User: What is the target, and where does the binder sit on it?

Expert: It is a cupin domain-containing protein from Stutzerimonas stutzeri, possibly just one domain of it. The binder, a nanobody, sits across a helix, the loop and strand that follow, and a second loop bearing a lysine. All structures and outcomes here are model predictions, so experiments might show different effects.

User: Here is the target sequence: CPMSILVENGHGENSDEIVKEIIGMGLFPHECCENEIPLGVCIYNADLHFFVISGELEIEADGFPISAHSGAYVHISAGTAHQLIPYENARIYVGGYTKHKAASMSAYVSDA

And the starting nanobody, numbered sequentially rather than by an antibody scheme: EVQLVESGGGLVQAGGSLRLSCVASGIDIDNDYMAWYRQPPGNERDWVATIYEEYAVYADSVKGRFTVSRDNAKNTLYLQMNSLEPEDTATYYCWDKDYDIWGQGTLVTVSS

Computed backbone of the complex, before any changes:
């Protein structure tokens, strides 16, 4: 059962403005192309924050799909099981907890 | 020894300007996520501005008046404060998120 998944539209597709928004949230901005988005079911101990800048993502939680298109901000609360399914060469900016993209992506790795 | 040392604080009249410096030693601040915070007397520490790589973001209360910048050759973070107001009176601290270290602070007093 998902704890909380929020999708907010209207954040635009401008990379510099999105990077600034992430920095203002206290996070490290990381650009992820479709092939860098973790696949499979994920559950993290920390909140996941990202912005879709092109393409589309489907977010599945408990069998309920939620679509996020370019211009969307997505917030998935810690402890929420989810799966990200990218389409159309999706590109996102993720708010990471560390400076290095690989280490930040590892911080999102589930357990299961 | 790893430390951040702020300087440049002092007494200034409303409408005046000051430039704060934060000199780092024992670490290289190049491209680090760094921020200025301030603590008004008897109050909580408030965020002022952040710099990460080439991006700078500001609290609404200081936008247009304060500028954060960095000189990598001098390993120094700066805060240029213009059009100072009495409400800007505080101890100003620099913080490097990459290393999670804080300076000891420099006091700014803005008289009316």
């Amino acid at each position: 059962c998902p704890m909380s998944i929020l999708v907010e539209n209207g954040h635009g597709e401008n990379s510099d403005e999105i990077v600034k928004e992430i920095i203002g949230m206290g996070l490290f901005p990381h650009e992820c192309c479709e092939n860098e988005i973790p696949l499979g079911v994920c559950i993290y101990n920390a909140d996941l924050h990202f912005f879709v800048i092109s393409g589309e993502l489907e977010i599945e939680a408990d069998g309920f799909p939620i679509s996020a298109h370019s211009g969307a901000y997505v917030h998935i609360s810690a402890g929420t099981a989810h799966q990200l399914i990218p389409y159309e060469n999706a590109r996102i900016y993720v708010g990471g907890y560390t400076k290095h993209k690989a280490a930040s992506m590892s911080a999102y790795v589930s357990d299961a | 020894e790893v430390q951040l040392v702020e300087s440049g604080g002092g007494l200034v009249q409303a409408g005046g300007s000051l430039r704060l410096s934060c000199v780092a030693s024992g670490i290289d601040i190049d491209n680090d996520y760094m921020a200025w915070y301030r603590q008004p007397p008897g109050n909580e520490r408030d965020w002022v501005a952040t710099i990460y790589e080439e991006y700078a973001v500001y609290a609404d209360s200081v936008k247009g008046r304060f500028t954060v910048s960095r000189d990598n050759a001098k390993n120094t973070l700066y805060l240029q404060m213009n059009s100072l107001e009495p409400e800007d009176t505080a101890t100003y601290y620099c913080w490097d998120k990459d290393y999670d270290i804080w300076g000891q602070g420099t006091l700014v007093t803005v008289s009316s």

Taking this as the parent, what happens if its asparagine 31 goes to aspartate and tyrosine 52 to valine?

Expert: Predicted affinity falls sharply, and the mutant cannot be placed reliably on the target. In the parent, CDR1's Asn31 only grazes the target's Lys99, while CDR2's Tyr52 lies against the target's Ile23, Phe28 and Pro29. Valine is probably too short to cover that hydrophobic patch, though the two mutations cannot be separated.

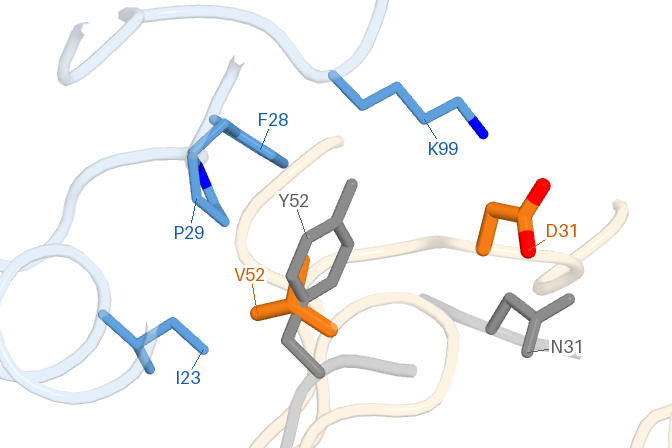
Tyrosine 52 to valine and asparagine 31 to aspartate near the target's Ile23, Phe28, Pro29 and Lys99, with old side chains gray, new ones orange and target residues blue. These views use one predicted model apiece and draw its polar contacts as dashes; the text counts only contacts that most of the models share.

User: What about tyrosine 55 to aspartate with aspartate 98 to valine?

Expert: The modelled interaction gets much weaker, with no dependable pose. Tyr55 in CDR2 hydrogen-bonds to the target's Asp16 and rests along Val19, Lys20 and Ile23 of the same helix. An aspartate there might repel Asp16, while valine cannot make the salt bridge from CDR3's Asp98 to the target's Lys99.

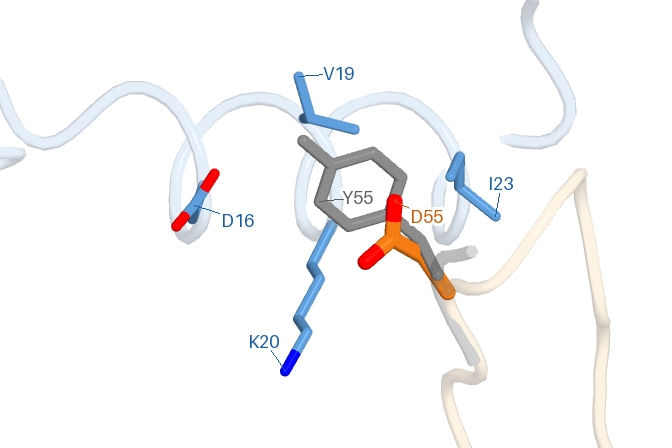
Tyrosine 55 to aspartate, beside the target's Asp16, Val19, Lys20 and Ile23.

User: And asparagine 31 to valine with tyrosine 52 to alanine?

Expert: This mutant is far less likely to bind, by the model, and its position is uncertain. Since Asn31 has so little contact to lose, the likelier cause is removing Tyr52's ring from the target's hydrophobic patch.

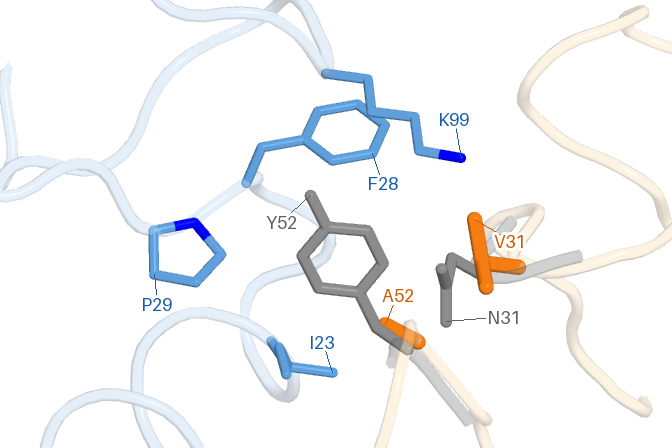
Tyrosine 52 to alanine and asparagine 31 to valine, near the target's Ile23, Phe28, Pro29 and Lys99.

User: What does lysine 97 to leucine do alone?

Expert: It is computed to be strongly unfavorable, leaving no trustworthy complex. Lys97 in CDR3 leans on the target's Phe28. Leucine might seem a good partner for an aromatic ring, so the result suggests that lysine's reach or charge matters.

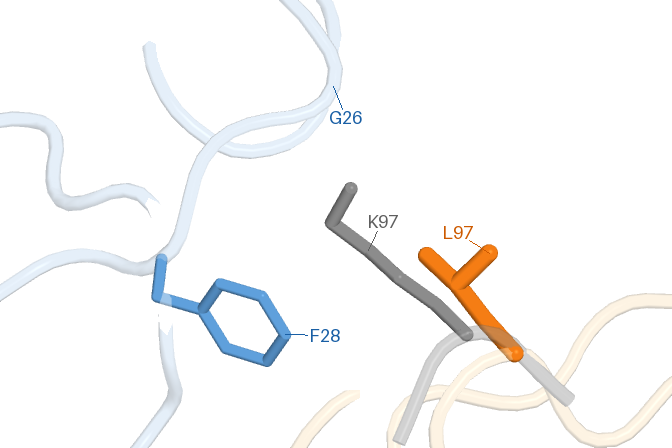
Lysine 97 to leucine, by the target's Gly26 and Phe28.

User: How about tyrosine 33 to aspartate and tyrosine 55 to phenylalanine?

Expert: Predicted affinity falls steeply, and the model settles on no clear arrangement. Tyr33 in CDR1 covers the target's Ile23, Gly26 and Phe28 and hydrogen-bonds to the Ile23 backbone. Aspartate would bring a charge to that nonpolar surface, and Phe55 lacks the hydroxyl for the target's Asp16. Either could contribute.

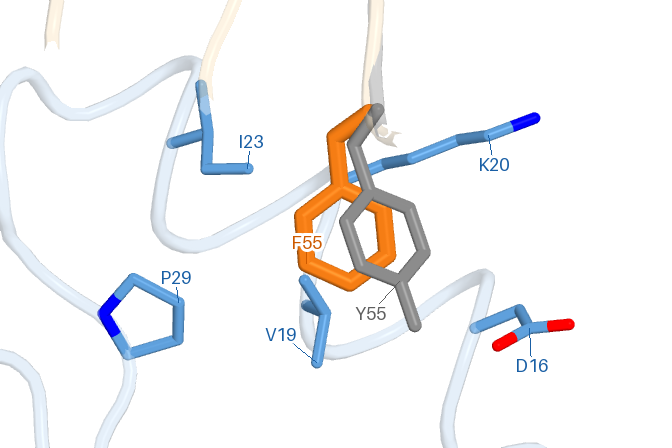
Tyrosine 55 to phenylalanine, with the mutant laid onto the parent's pose, near the target's Asp16, Val19, Lys20 and Ile23.

User: Suppose tyrosine 55 goes to asparagine and lysine 97 to alanine.

Expert: The pair is computed to be very unfavorable, with no credible placement. Both side chains shrink, which presumably costs contact with the target's helix at 55 and with its Phe28 at 97.

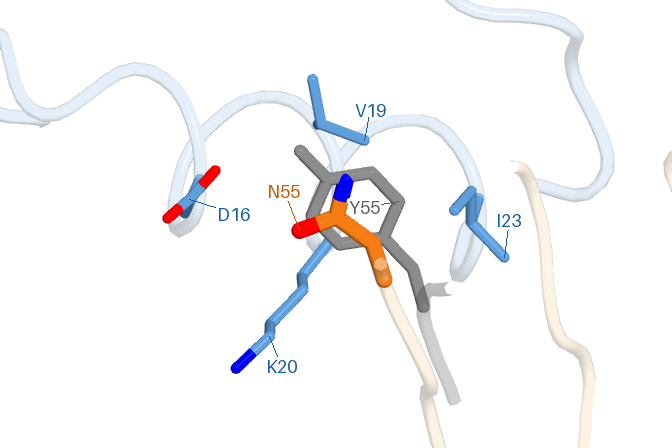
Tyrosine 55 to asparagine, facing the target's Asp16, Val19, Lys20 and Ile23.

User: What about tyrosine 33 to tryptophan with tyrosine 55 to leucine?

Expert: By the model, the mutant is much less likely to bind, and its docking is unresolved. Tryptophan may be too bulky for the spot by the target's Ile23 and Phe28, while leucine cannot hydrogen-bond to the target's Asp16.

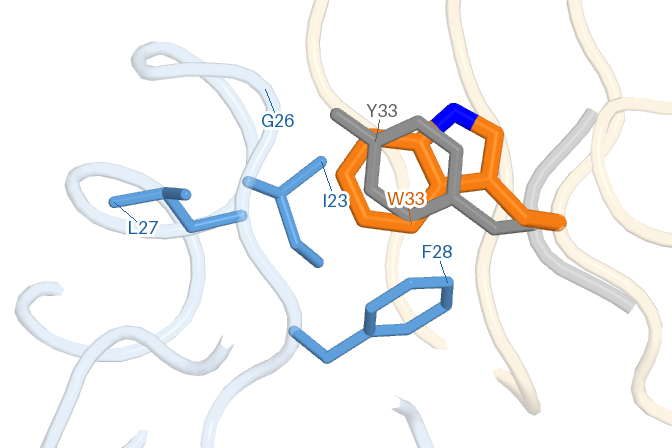
Tyrosine 33 to tryptophan, near the target's Ile23, Gly26, Leu27 and Phe28.

User: And tyrosine 55 to leucine by itself?

Expert: The modelled interaction gets far weaker, although a pose survives. Leu55 touches only the target's Val19, losing the hydrogen bond to Asp16 and the contact with Lys20 and Ile23. Hydrophobicity alone apparently cannot replace tyrosine's long ring and polar tip.

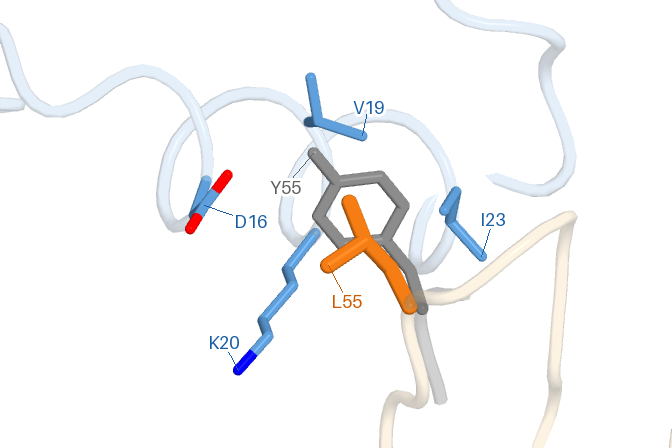
Tyrosine 55 to leucine, alongside the target's Asp16, Val19, Lys20 and Ile23.

User: What happens with aspartate 32 to histidine?

Expert: Predicted affinity rises, and this mutant becomes the parent. Asp32 in CDR1 forms a salt bridge with the target's Lys99, whereas His32 merely brushes it. However, the binder's Asn31 gains a backbone hydrogen bond to that lysine. The loop may sit better this way, though the contacts do not fully explain the gain.

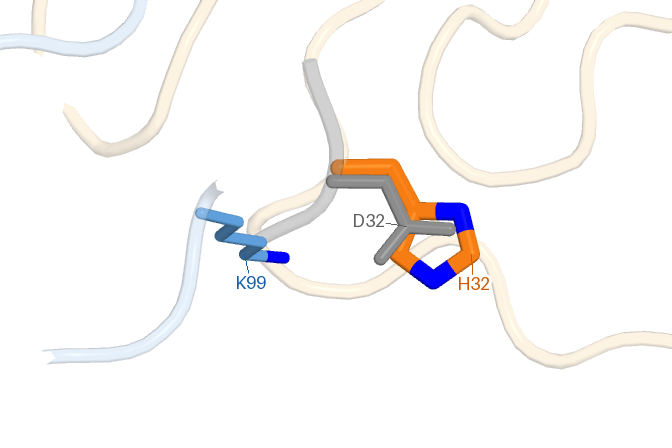
Aspartate 32 to histidine, next to the target's Lys99.

User: From there, what about tyrosine 55 to glutamate and valine 57 to alanine?

Expert: The modelled interaction gets weaker. Glu55 still touches the target's Asp16 and Val19, but it probably pays for putting one negative charge near another. In CDR2, Val57 meets the target's Lys20 and Ile23, while Ala57 keeps only Ile23. Asn31's hydrogen bond also goes. New contacts, from Tyr33 to the target's Leu27 and framework Trp47 to its Gly24, do not compensate.

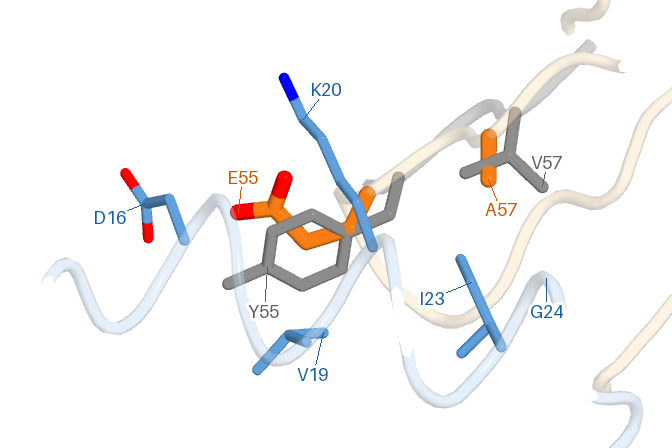
Tyrosine 55 to glutamate and valine 57 to alanine, by the target's Asp16, Val19, Lys20, Ile23 and Gly24.

User: How about tyrosine 33 to phenylalanine with tryptophan 95 to phenylalanine?

Expert: Together they are computed to be favorable, and both carry into the new parent. Phe33 gives up the hydrogen bond to the target's Ile23 backbone but keeps Ile23, Gly26 and Phe28 and adds Leu27. The binder's Trp47 also reaches the target's Gly24. A plain ring may fit this nonpolar surface more closely. Position 95 in CDR3 has no consistent target contact either way, but could contribute indirectly.

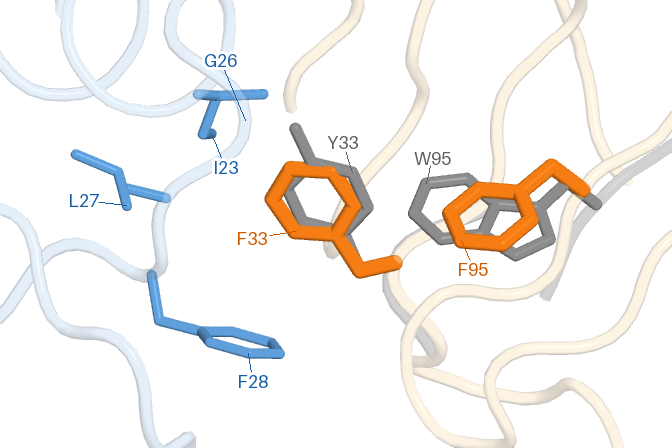
Tyrosine 33 to phenylalanine and tryptophan 95 to phenylalanine, with the target's Ile23, Gly26, Leu27 and Phe28.

User: What if phenylalanine 33 goes to tyrosine and tyrosine 52 to glutamate?

Expert: Predicted affinity falls a long way, and no convincing pose emerges. Earlier parents dock with Tyr33, so suspicion rests mainly on Glu52. It puts a charge in place of a ring that touches the target's Ile23, Phe28, Pro29 and, in this parent, Lys99.

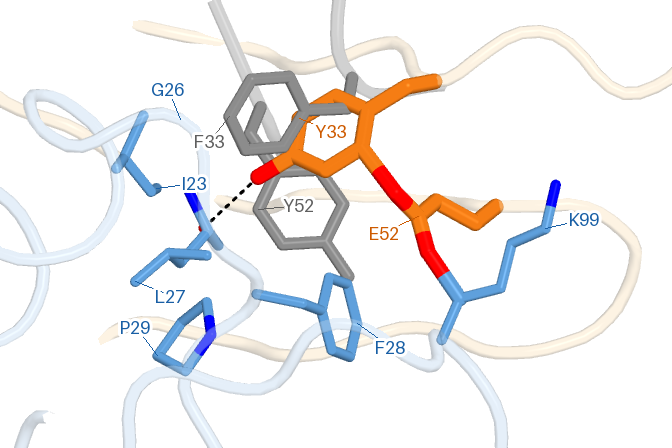
Phenylalanine 33 to tyrosine and tyrosine 52 to glutamate, near the target's Ile23, Leu27, Phe28, Pro29 and Lys99.

User: And valine 57 to arginine with aspartate 98 to leucine?

Expert: The model makes this mutant far less likely to bind and cannot position it with confidence. Arginine would bring bulk and a like charge toward the target's Lys20, and leucine rules out the salt bridge with the target's Lys99. Their shares of the loss are unknown.

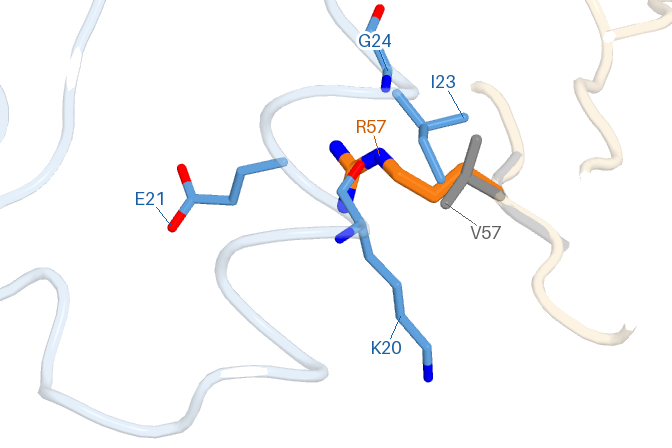
Valine 57 to arginine, with the mutant laid onto the parent's pose, near the target's Lys20, Glu21, Ile23 and Gly24.

User: What about phenylalanine 33 to glutamine and valine 57 to leucine?

Expert: The modelled interaction gets much weaker. Gln33 hydrogen-bonds to the target's Leu27 backbone, but of the ring's nonpolar contacts it keeps only Phe28. Trp47 leaves the target's Gly24, and Asp98 trades its close fit against the target's Lys99 for contact with Phe28. Leu57 keeps valine's partners, so lost coverage at 33 seems the likelier cause.

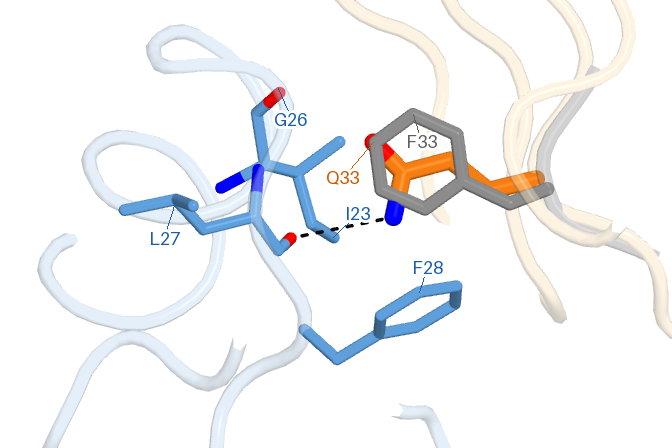
Phenylalanine 33 to glutamine, facing the target's Ile23, Gly26, Leu27 and Phe28.

User: Suppose asparagine 31 goes to aspartate and phenylalanine 33 to methionine.

Expert: Predicted affinity is essentially unchanged, so the parent stays. Asp31 keeps the backbone hydrogen bond to the target's Lys99 and adds a salt bridge. Met33 holds the target's Ile23, Leu27 and Phe28 but not Gly26, and Asp98 picks up Phe28. Both mutations may be neutral, or a gain may offset a loss.

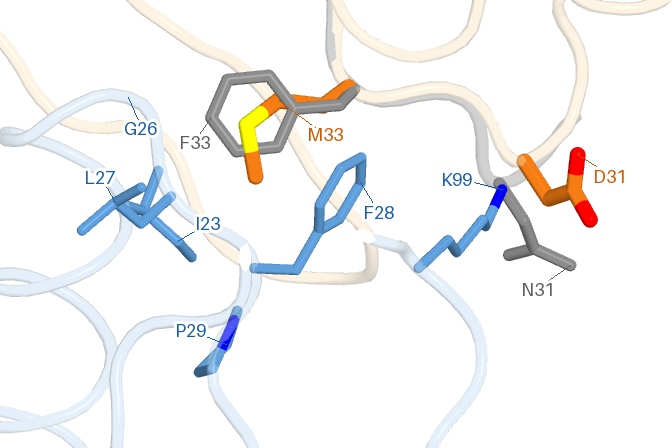
Phenylalanine 33 to methionine and asparagine 31 to aspartate, with the target's Ile23, Gly26, Leu27, Phe28 and Lys99.

User: How about glutamate 54 to lysine and alanine 56 to leucine?

Expert: This mutant is more likely to bind, by the model, and takes over as parent. Neither of these CDR2 positions has a lasting target contact beforehand. Now Lys54 forms a salt bridge with the target's Asp16, and Leu56 skims its Lys20. The charge pairing is the plausible source, though neither mutation is tested alone.

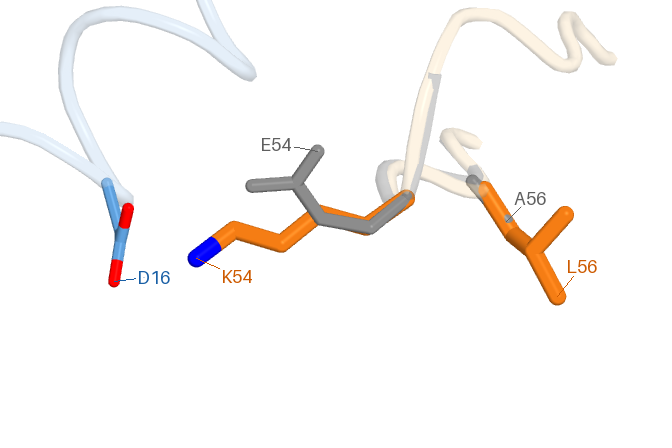
Glutamate 54 to lysine and alanine 56 to leucine, with the target's Asp16.

User: And tyrosine 52 to isoleucine with tyrosine 55 to asparagine?

Expert: That combination is computed to be strongly unfavorable. Ile52 keeps the target's Ile23 and Phe28 but misses Pro29 and Lys99. Asn55 touches only the target's Ile23, with no hydrogen bond to Asp16, and Asp98 no longer nestles against the target's Lys99. The shorter side chains seem unable to span what the rings cover.

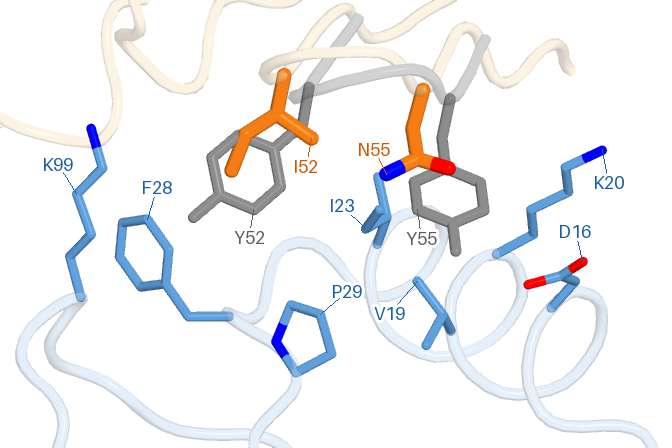
Tyrosine 55 to asparagine and tyrosine 52 to isoleucine, near the target's Asp16, Val19, Lys20, Ile23, Phe28 and Pro29.

User: Which design is best overall?

Expert: The one combining aspartate 32 to histidine, tyrosine 33 to phenylalanine, glutamate 54 to lysine, alanine 56 to leucine and tryptophan 95 to phenylalanine. Its predicted affinity is far above the starting design's, and its interface is confidently modelled.

Its sequence is: EVQLVESGGGLVQAGGSLRLSCVASGIDIDNHFMAWYRQPPGNERDWVATIYEKYLVYADSVKGRFTVSRDNAKNTLYLQMNSLEPEDTATYYCFDKDYDIWGQGTLVTVSS

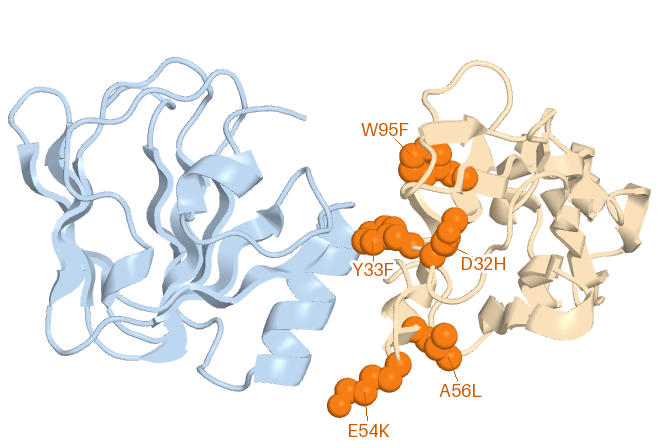
The whole final complex, with the target pale blue, the binder pale orange and side chains that differ from the start as orange spheres.

User: So what does this target want from a binder?

Expert: The predictions favor nonpolar cover over the target's Ile23 and Phe28. That means phenylalanine at binder position 33, with methionine a possible alternative, and tyrosine at 52, supported by Thr50, Val57 and Trp47. They favor Tyr55 along the target's helix, hydrogen-bonding to Asp16, with Lys54 supplying an opposite charge. Lys97 is worth keeping: in the final design it lies against the target's Gly26 and Phe28 and hydrogen-bonds to the Gly26 backbone. At the target's Lys99, they favor Asp98's salt bridge and Asn31's backbone hydrogen bond, with histidine rather than aspartate at 32.

They argue against replacing either CDR2 tyrosine, putting acids near the target's Asp16, placing small polar side chains at 33, or making 97 or 98 hydrophobic. Much of this rests on paired mutations, so the clearest single-position evidence is at 32, 55 and 97.